The starting design was an antibody Fv modelled against a bacterial cupin domain-containing protein, with both of its chains resting on a surface made largely of loops.

Target: MKGGNPMEAKTFEVKTPLLTGGRSIMPLARTDLVSVGLNFYSPGRKNSLHTHPGEDHAFVVLDGQVTFYDKDDNATVLKKGQGIMLPEGWYYRFENTGARPLALLRFSAWKQGRKIARVEATGRTRGEDATEYEHVDGTPVEGQYWELS

Starting design: VH: DVQLQESGPSLVKPSQTLSLTCSVTGDSISSGLWSWIRKFPGNRLEYMGYVSDSGSTYYNPSLKSRISITRDTSKNQYYLDLNSVTTEDTATYYCANNDLAYWGQGTLVTVSA VL: DIVLTQSPATLSVTPGNSVSLSCRASQSVEGYLHWYQQKSHESPRLLIKAASFLASGIPSRFSGSGSGTDFTLSINSVETEDFGMYFCQQYNEFPLTFGGGTKLEIK

Predicted starting complex, target first:
């Protein structure tokens, strides 16, 4: 990768290590303008209320059920085949409210190239964009993967 | 190690509310799903529902509006309330963690006049 | 609700022999099925996760297989401590449901 931005088309697979609990974030593909990732959340797992200045997010539910909450705790339930667009500055959190693992395909896009990716509801900024790194919080099942079927 | 323990009355009269406590040690209930399950005489198991760390709940439709599951994260406890019980609610009640990997010992509750 | 049908209801076996227990779902649960053992006066013990993965601390004589609607729990060379009830449980969708159980008893 020259200069950090790919010059050729790259393929990727939508899969991640299977967890018995916890959650993971798997980077799949990126350029300086767009990233694609996979969030895999066990039942009941959630993230914190946050927003992404200068960065739009979208999610598509590949499997399972998710509930998105806005800053006022208004709930939106999404299931397989449904998605949500989260413009920059929009506060959200989500939770796996289903019985089976949740697989969310995530798209991120930057208005003027990469910046600080996340601001917590408290106003704290988070460090670099976690979507650039695999993040596993849980116990992987050895040799097993969740895969899009 | 996660450990769960049920506590509450062993005898409840018909039409009363059955109330149980699950005390959790070795993990915080501020994460994950926390479930109640019961086993009837004759070995039939029934999933009753859960409460999540965010306070979200799921209740088995078979229990309709009789069930309430709540939590107190400061005590690391969660609770079952089952209203308007009948003798058909006689069962051993278990609490369990989110993937049902760790179960409490179970507590037998008899509903009898 | 997803119905899980276990067979046989009772299985009599001489220690040292191998057995297989069946769990059939009324609709596909993919691989989202657990197996439990429950001895008299004890809580259920998780044996097999996600159809085929041995739970922590479970002897390797236990194994699980299957996907979709048909699942099998196998016990290679049954030991005296293995006698008791065995339940399958699906977590494909709520409510979580359990099979009616198979009693494994000494012949």
């Amino acid at each position: 990768m020259k200069g950090g931005n790919p010059m050729e088309a790259k393929t990727f697979e939508v899969k991640t290590p299977l967890l018995t609990g916890g959650r993971s974030i798997m980077p799949l593909a990126r350029t300086d303008l767009v990233s694609v990732g996979l969030n895999f959340y066990s039942p009941g797992r959630k993230n914190s209320l946050h927003t992404h200045p200068g960065e739009d997010h979208a999610f598509v539910v590949l499997d399972g059920q998710v509930t998105f909450y806005d800053k006022d705790d208004n709930a939106t339930v999404l299931k397989k085949g449904q998605g949500i667009m989260l413009p920059e500055g929009w506060y959200y959190r989500f939770e796996n409210t289903g019985a089976r693992p949740l697989a969310l395909l995530r798209f991120s896009a930057w208005k003027q190239g990469r910046k600080i990716a996340r601001v917590e509801a408290t106003g704290r900024t988070r460090g670099e964009d976690a979507t650039e790194y695999e993040h596993v919080d849980g116990t992987p099942v050895e040799g097993q993967y969740w895969e899009l079927s | 190690d996660v450990q769960l323990q049920e506590s509450g009355p062993s005898l409840v009269k018909p039409s009363q509310t059955l109330s149980l406590t699950c005390s959790v040690t070795g993990d915080s209930i501020s994460s994950g799903l926390w479930s109640w399950i019961r086993k009837f005489p004759g070995n039939r198991l029934e999933y009753m529902g859960y409460v999540s760390d965010s306070g979200s709940t799921y209740y088995n439709p078979s229990l309709k509006s009789r069930i309430s599951i709540t939590r107190d994260t400061s005590k690391n406890q969660y609770y079952l309330d089952l209203n308007s019980v009948t003798t058909e609610d006689t069962a051993t009640y278990y609490c369990a963690n989110n993937d049902l990997a760790y179960w409490g010992q179970g507590t037998l509750v008899t509903v009898s006049a | 609700d997803i119905v899980l049908t276990q067979s046989p209801a009772t299985l009599s076996v001489t220690p040292g022999n191998s057995v297989s227990l069946s769990c059939r779902a009324s609709q596909s649960v993919e691989g989202y099925l657990h197996w439990y053992q429950q001895k008299s006066h004890e809580s259920p013990r998780l044996l097999i996760k996600a159809a085929s993965f041995l739970a922590s601390g479970i002897p390797s004589r236990f194994s699980g297989s299957g996907s979709g609607t048909d699942f099998t729990l196998s016990i290679n060379s049954v030991e005296t401590e293995d006698f008791g009830m065995y339940f399958c449980q699906q977590y494909n969708e709520f409510p979580l449901t359990f099979g009616g159980g198979t009693k494994l008893e000494i012949k």

Residues are numbered sequentially along each chain, not by an antibody convention. Heavy-chain CDR-H1 lay against target residues Pro43 to Arg45, while CDR-H2 met the target's Lys46 and strand residue Glu95. Light-chain CDR-L1 and CDR-L3 gathered around the target loop from Gly98 to Pro101, and CDR-L2 leaned on the target's Val141 and Gln144. All structures and changes in binding described here were computed, not measured. Each mutant was made from, and compared with, the best design so far, called the working design.

The first mutant carried heavy-chain p.Ser52Tyr, at a CDR-H2 serine that grazed target Glu95. The result was a large predicted loss, and the mutation was discarded. The complex could not be modelled with confidence, perhaps because an aromatic ring needed more room than this site offered.

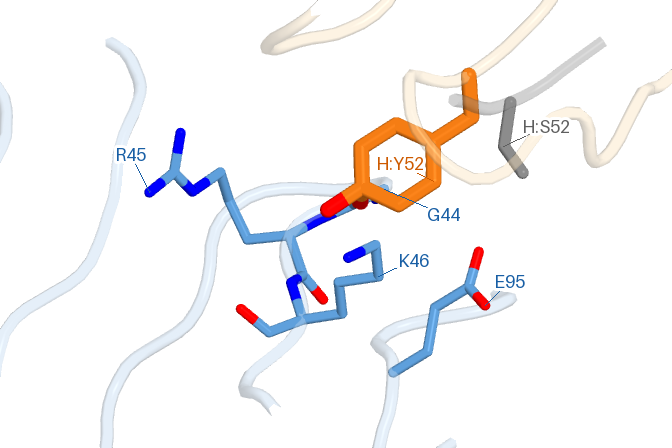
Heavy-chain p.Ser52Tyr near target Gly44, Arg45, Lys46 and Glu95, with the old side chain gray, the new one orange and target residues blue. Only one of the repeated predictions is pictured each time, with dashes for its possible hydrogen bonds; some don't hold up in repeat predictions, and the text doesn't count them.

In CDR-H1, heavy-chain p.Gly32Lys added a side chain where glycine had lightly touched target Gly44. Predicted binding was weaker, so glycine stayed. The lysine lay close to target Arg45, and the two positive charges probably repelled each other.

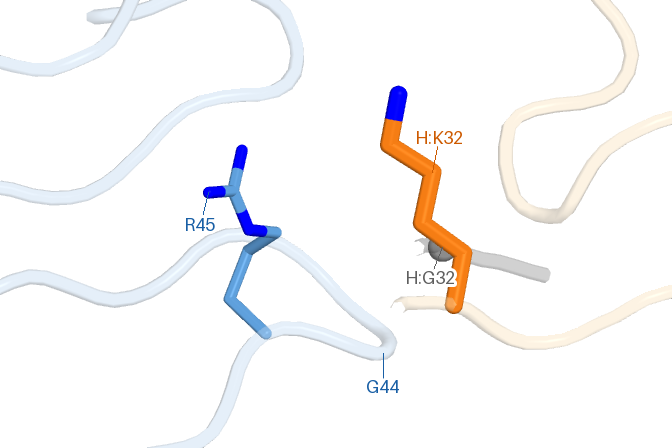
Heavy-chain p.Gly32Lys with target Gly44 and Arg45.

Light-chain p.Asn92Gln lengthened a CDR-L3 side chain that hydrogen-bonded to target Arg100. This mutant was far inferior by the score and was dropped. No reliable pose emerged. Glutamine has the same amide as asparagine, so its extra reach may have been the difficulty.

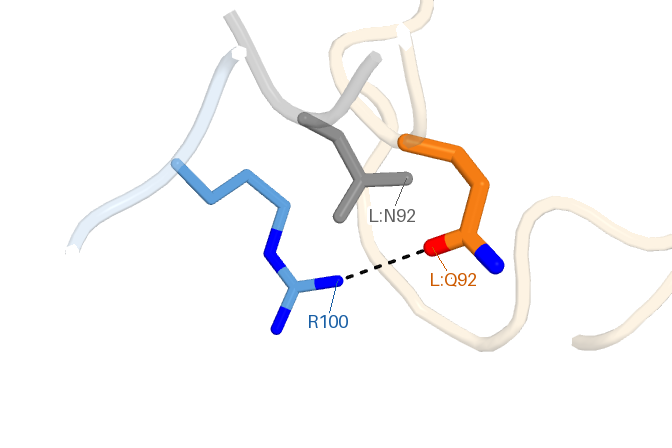
Light-chain p.Asn92Gln beside target Arg100.

Light-chain p.Asn92Ser shortened that same hydrogen-bonding partner of target Arg100. It gave a predicted gain and became the working design. Serine kept a hydrogen bond to the arginine and added one through its backbone, while neighbouring light-chain Tyr91 formed a backbone-to-backbone bond with the same residue. A smaller side chain plausibly let the loop settle closer, which would also fit the glutamine result.

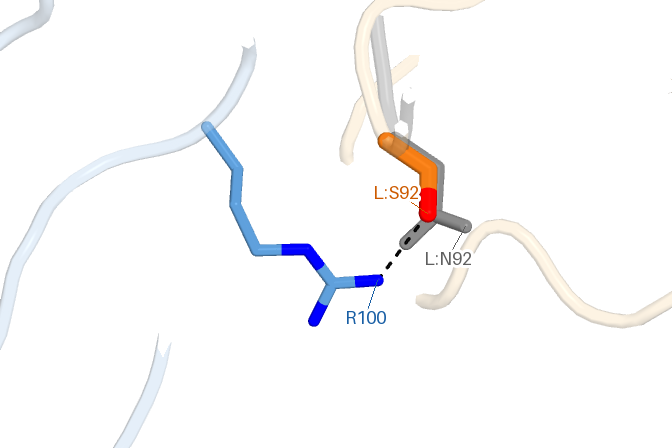
Light-chain p.Asn92Ser beside target Arg100.

Heavy-chain p.Tyr50Glu replaced a CDR-H2 tyrosine that hydrogen-bonded to the backbone of target Thr97. It was predicted to be very harmful, and tyrosine was retained. The mutant's placement was uncertain, but glutamate is shorter and, when charged, cannot donate a hydrogen bond as the tyrosine hydroxyl can.

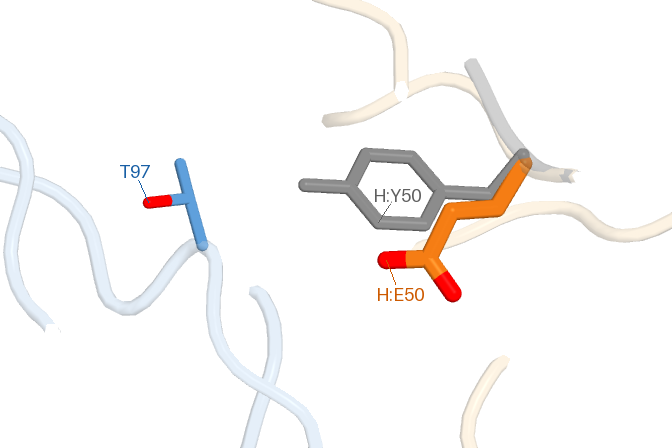
Heavy-chain p.Tyr50Glu laid onto the earlier design's pose, with target Thr97.

In CDR-H3, heavy-chain p.Asn98Glu altered a residue hydrogen-bonded to the backbone of target Pro43. A predicted loss followed, and the mutant was set aside. Glutamate only brushed the target around Gly21 and Pro43. Heavy-chain Ser31 picked up a hydrogen bond to target Arg45, but the light chain lost contacts with target Thr20, Arg100 and Val141. Exchanging an amide donor for a longer acid apparently disturbed the fit well beyond the site.

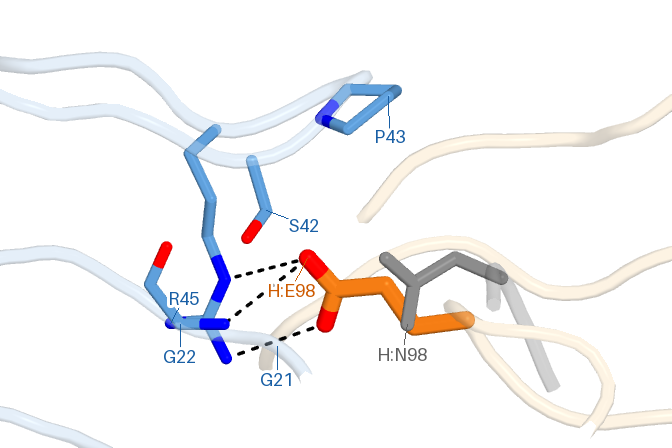
Heavy-chain p.Asn98Glu with target Gly21, Gly22, Ser42, Pro43 and Arg45, the old binder laid onto the new pose.

Light-chain p.Tyr91Trp enlarged the CDR-L3 residue whose backbone paired with that of target Arg100. Predicted binding was much weaker, and the mutation was not kept. With no trustworthy pose, crowding of the loop by the larger indole remained only a possibility.

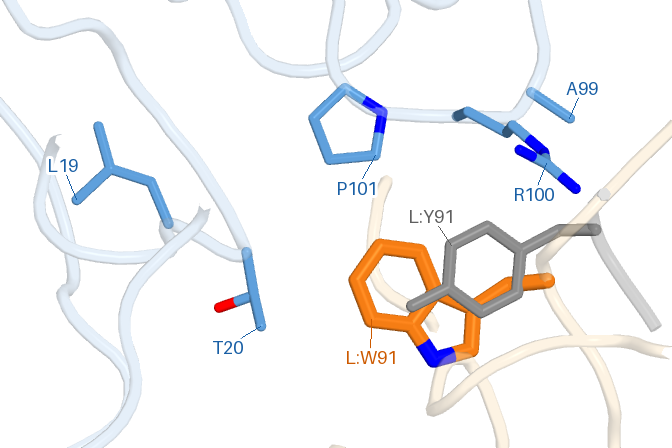
Light-chain p.Tyr91Trp with target Leu19, Thr20, Ala99, Arg100 and Pro101.

Further along CDR-L3, light-chain p.Phe94Met replaced a ring packed against target Gly98 and Ala99. The mutant ranked far below the working design and was rejected. Its pose was also uncertain. Methionine is hydrophobic but flexible, and may have been a poor substitute for a flat face against such small residues.

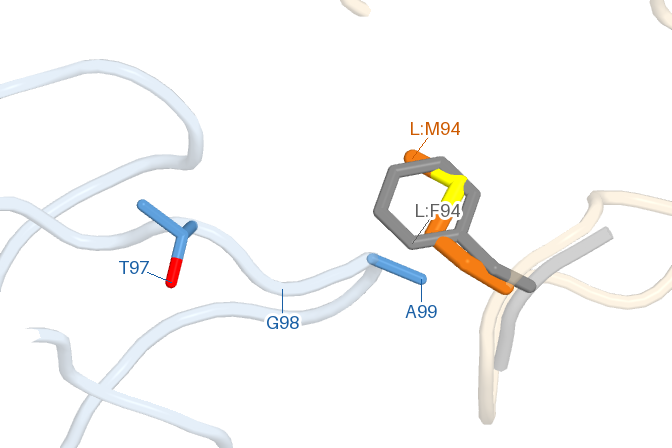
Light-chain p.Phe94Met with target Thr97, Gly98 and Ala99.

Light-chain p.Phe53Lys changed the CDR-L2 ring that now rested on target Leu18 and Val141. The predicted loss was large, so phenylalanine remained. Lysine scarcely reached target Leu18 and Gln144, and the pose shifted. The heavy chain rearranged its contacts around target Gly44 to Lys46 and lost its bond to target Thr97. The nonpolar patch probably favored a ring over a flexible, charged chain.

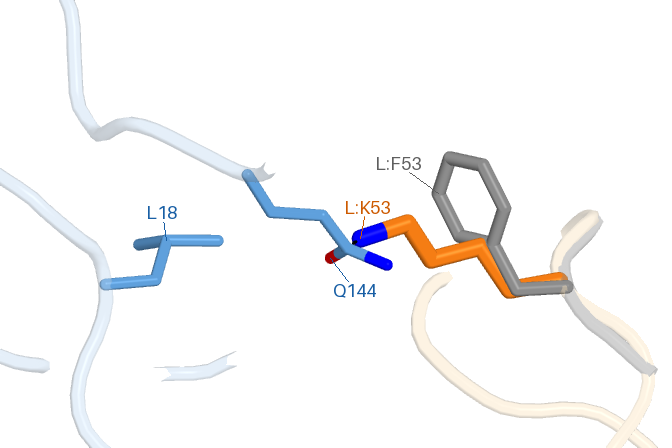
Light-chain p.Phe53Lys with target Leu18 and Gln144, the old binder laid onto the new pose.

Light-chain p.Glu93Asn removed a charge from a CDR-L3 residue in faint contact with target Ala99. It was predicted to be harmless but no advance, and the working design stood. Asparagine merely skimmed target Ala99 and Arg100, suggesting a peripheral position.

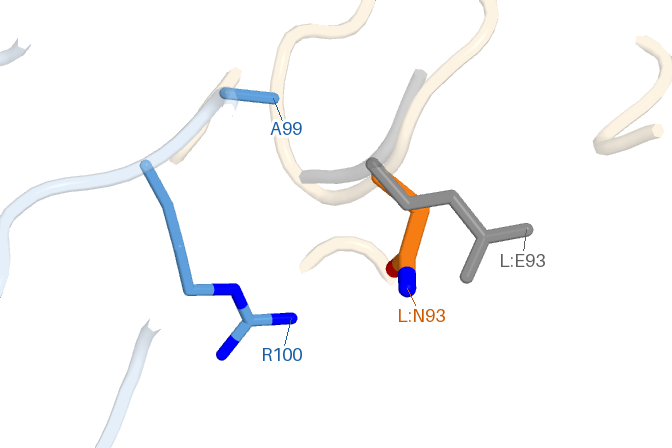
Light-chain p.Glu93Asn with target Ala99 and Arg100.

The next mutant combined heavy-chain p.Ser31Asp, at a CDR-H1 serine that by then had no steady target contact, with light-chain p.Phe53Tyr, at the ring on target Leu18 and Val141. It was superior by the score, and both mutations were carried forward. The aspartate lightly touched target Gly44 and Lys46, and the tyrosine packed against target Thr20 and Val141, although light-chain Tyr91 lost its backbone bond to target Arg100. An acid near a lysine and a hydroxyl-bearing ring near a threonine were both reasonable matches, but neither could be credited alone.

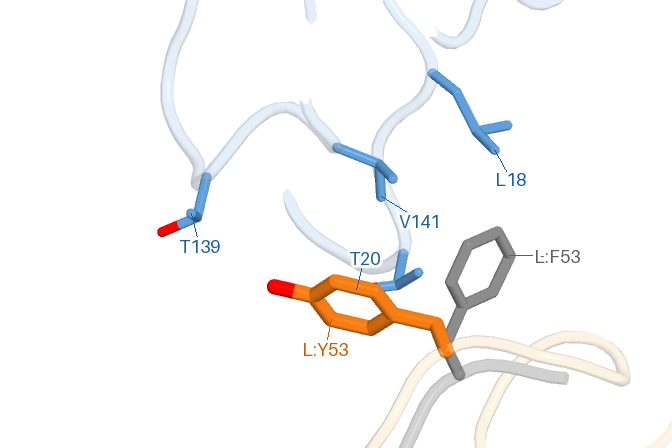
Light-chain p.Phe53Tyr with target Leu18, Thr20, Thr139 and Val141.

Heavy-chain p.Asp53Gly removed a CDR-H2 side chain that packed against and formed a salt bridge with target Lys46, while lying near the like charge of target Glu95. Predicted binding was stronger, and this became the working design. Glycine itself made little contact, but heavy-chain Gly32 gained a backbone-to-backbone bond with target Gly44, and heavy-chain Ser54 now packed on target Tyr69 and hydrogen-bonded to target Arg93. Relief of repulsion and a more pliable loop probably outweighed the lost salt bridge.

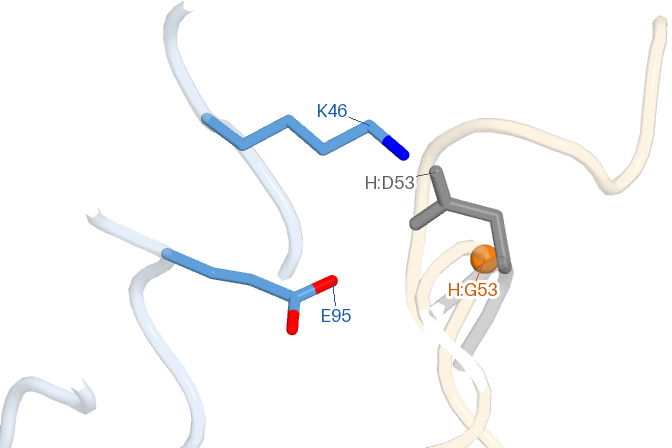
Heavy-chain p.Asp53Gly with target Lys46 and Glu95.

Heavy-chain p.Ser52Thr added a methyl group to a serine that now hydrogen-bonded to target Glu95. The mutant was inferior by the score, and serine was kept. Threonine preserved the bond and added packing on the glutamate, so the contacts did not explain the result. Taken with the tyrosine mutant, it hinted at little tolerance for bulk.

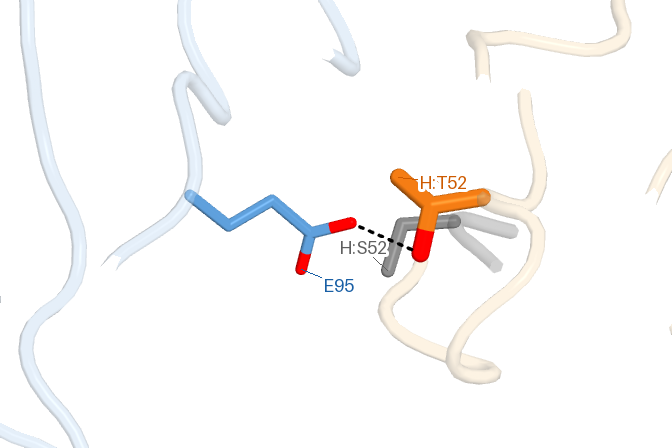
Heavy-chain p.Ser52Thr beside target Glu95.

Light-chain p.Tyr32Arg, at a CDR-L1 ring packed against target Arg100 and Pro101, was paired with light-chain p.Phe94Tyr, at the ring over target Gly98 and Ala99. Together they gave a large predicted loss, and neither was adopted. The new arginine formed a salt bridge with target Asp63 but lay against the positive Arg100. The new tyrosine kept its packing and hydrogen-bonded to the backbone of target Gly98. Meanwhile, light-chain Glu30 lost its salt bridge to target Arg100, and heavy-chain Ser54 left target Tyr69. Disruption around Arg100 was a plausible cause, though the mutations were not tested separately.

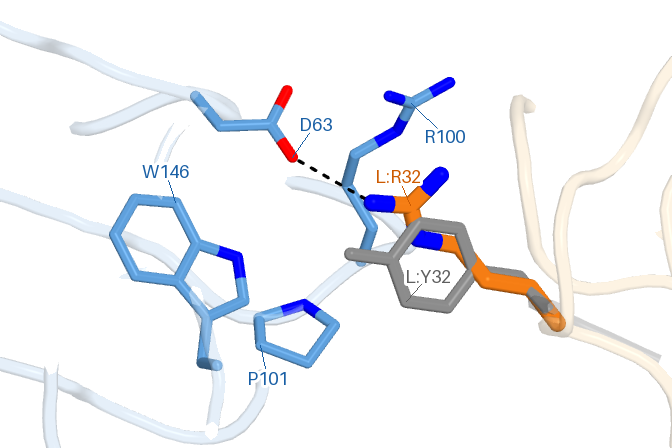
Light-chain p.Tyr32Arg with target Asp63, Arg100, Pro101 and Trp146.

Another mutant joined light-chain p.Tyr53Lys, at the ring now spanning target Leu18, Thr20, Val141 and Gln144, with light-chain p.Ser92Asp, at the serine hydrogen-bonded to target Arg100. The pair was predicted to be very harmful and was discarded. Lysine kept its packing only on target Thr20 and Val141, while aspartate exchanged the serine's hydrogen bonds for a salt bridge. The earlier lysine mutant cast suspicion on light-chain position 53, but either mutation could have contributed.

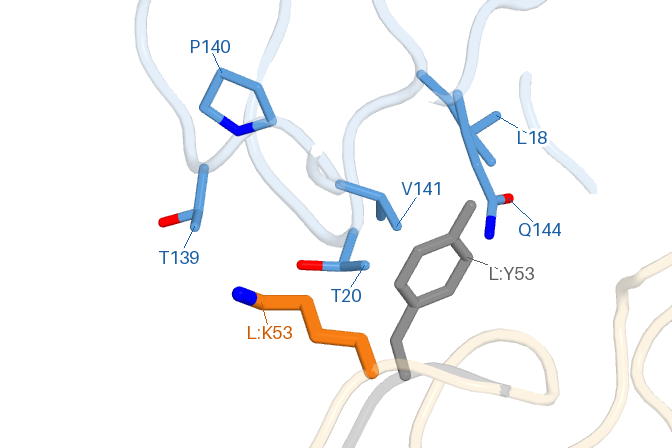
Light-chain p.Tyr53Lys with target Leu18, Thr20, Thr139, Pro140, Val141 and Gln144.

The best design overall carried heavy-chain p.Ser31Asp and p.Asp53Gly with light-chain p.Phe53Tyr and p.Asn92Ser. Its predicted binding was far stronger than that of the starting design, and its interface was modelled with confidence. Heavy-chain Asp31 now supplied the salt bridge to target Lys46 that heavy-chain Asp53 had once made.

Final design: VH: DVQLQESGPSLVKPSQTLSLTCSVTGDSISDGLWSWIRKFPGNRLEYMGYVSGSGSTYYNPSLKSRISITRDTSKNQYYLDLNSVTTEDTATYYCANNDLAYWGQGTLVTVSA VL: DIVLTQSPATLSVTPGNSVSLSCRASQSVEGYLHWYQQKSHESPRLLIKAASYLASGIPSRFSGSGSGTDFTLSINSVETEDFGMYFCQQYSEFPLTFGGGTKLEIK

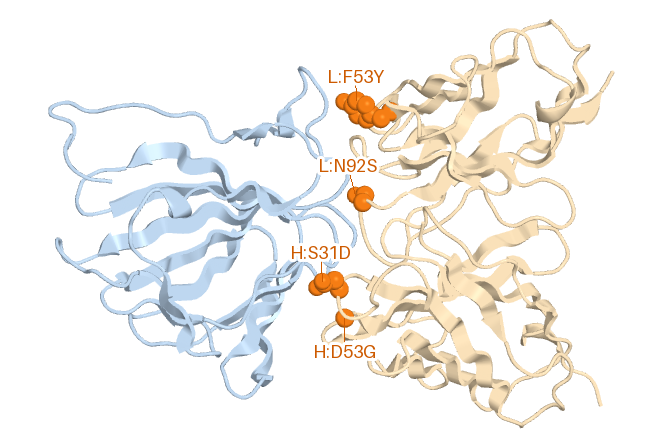
The whole final complex, with the target pale blue, the binder pale orange and side chains that differ from the start as orange spheres.

For this target, the predictions favored aromatic rings at light-chain positions 53 and 94, covering the target's Leu18–Val141 patch and Gly98–Ala99 stretch. Target Arg100 was best surrounded by light-chain Tyr32, acidic Glu30 and small, polar Ser92. In the heavy chain, the favored arrangement had hydrogen-bond donors at Tyr50 and Asn98 facing the target backbone, serines at 52 and 54 facing target Glu95, glycines at 32 and 53, and an acid at 31 near target Lys46. The predictions disfavored extra bulk at heavy-chain 52 or light-chain 91 and 92, charged replacements for packing rings or backbone-binding donors, and like charges beside target Arg45, Glu95 or, less certainly, Arg100. A salt bridge alone was no guarantee of a predicted gain.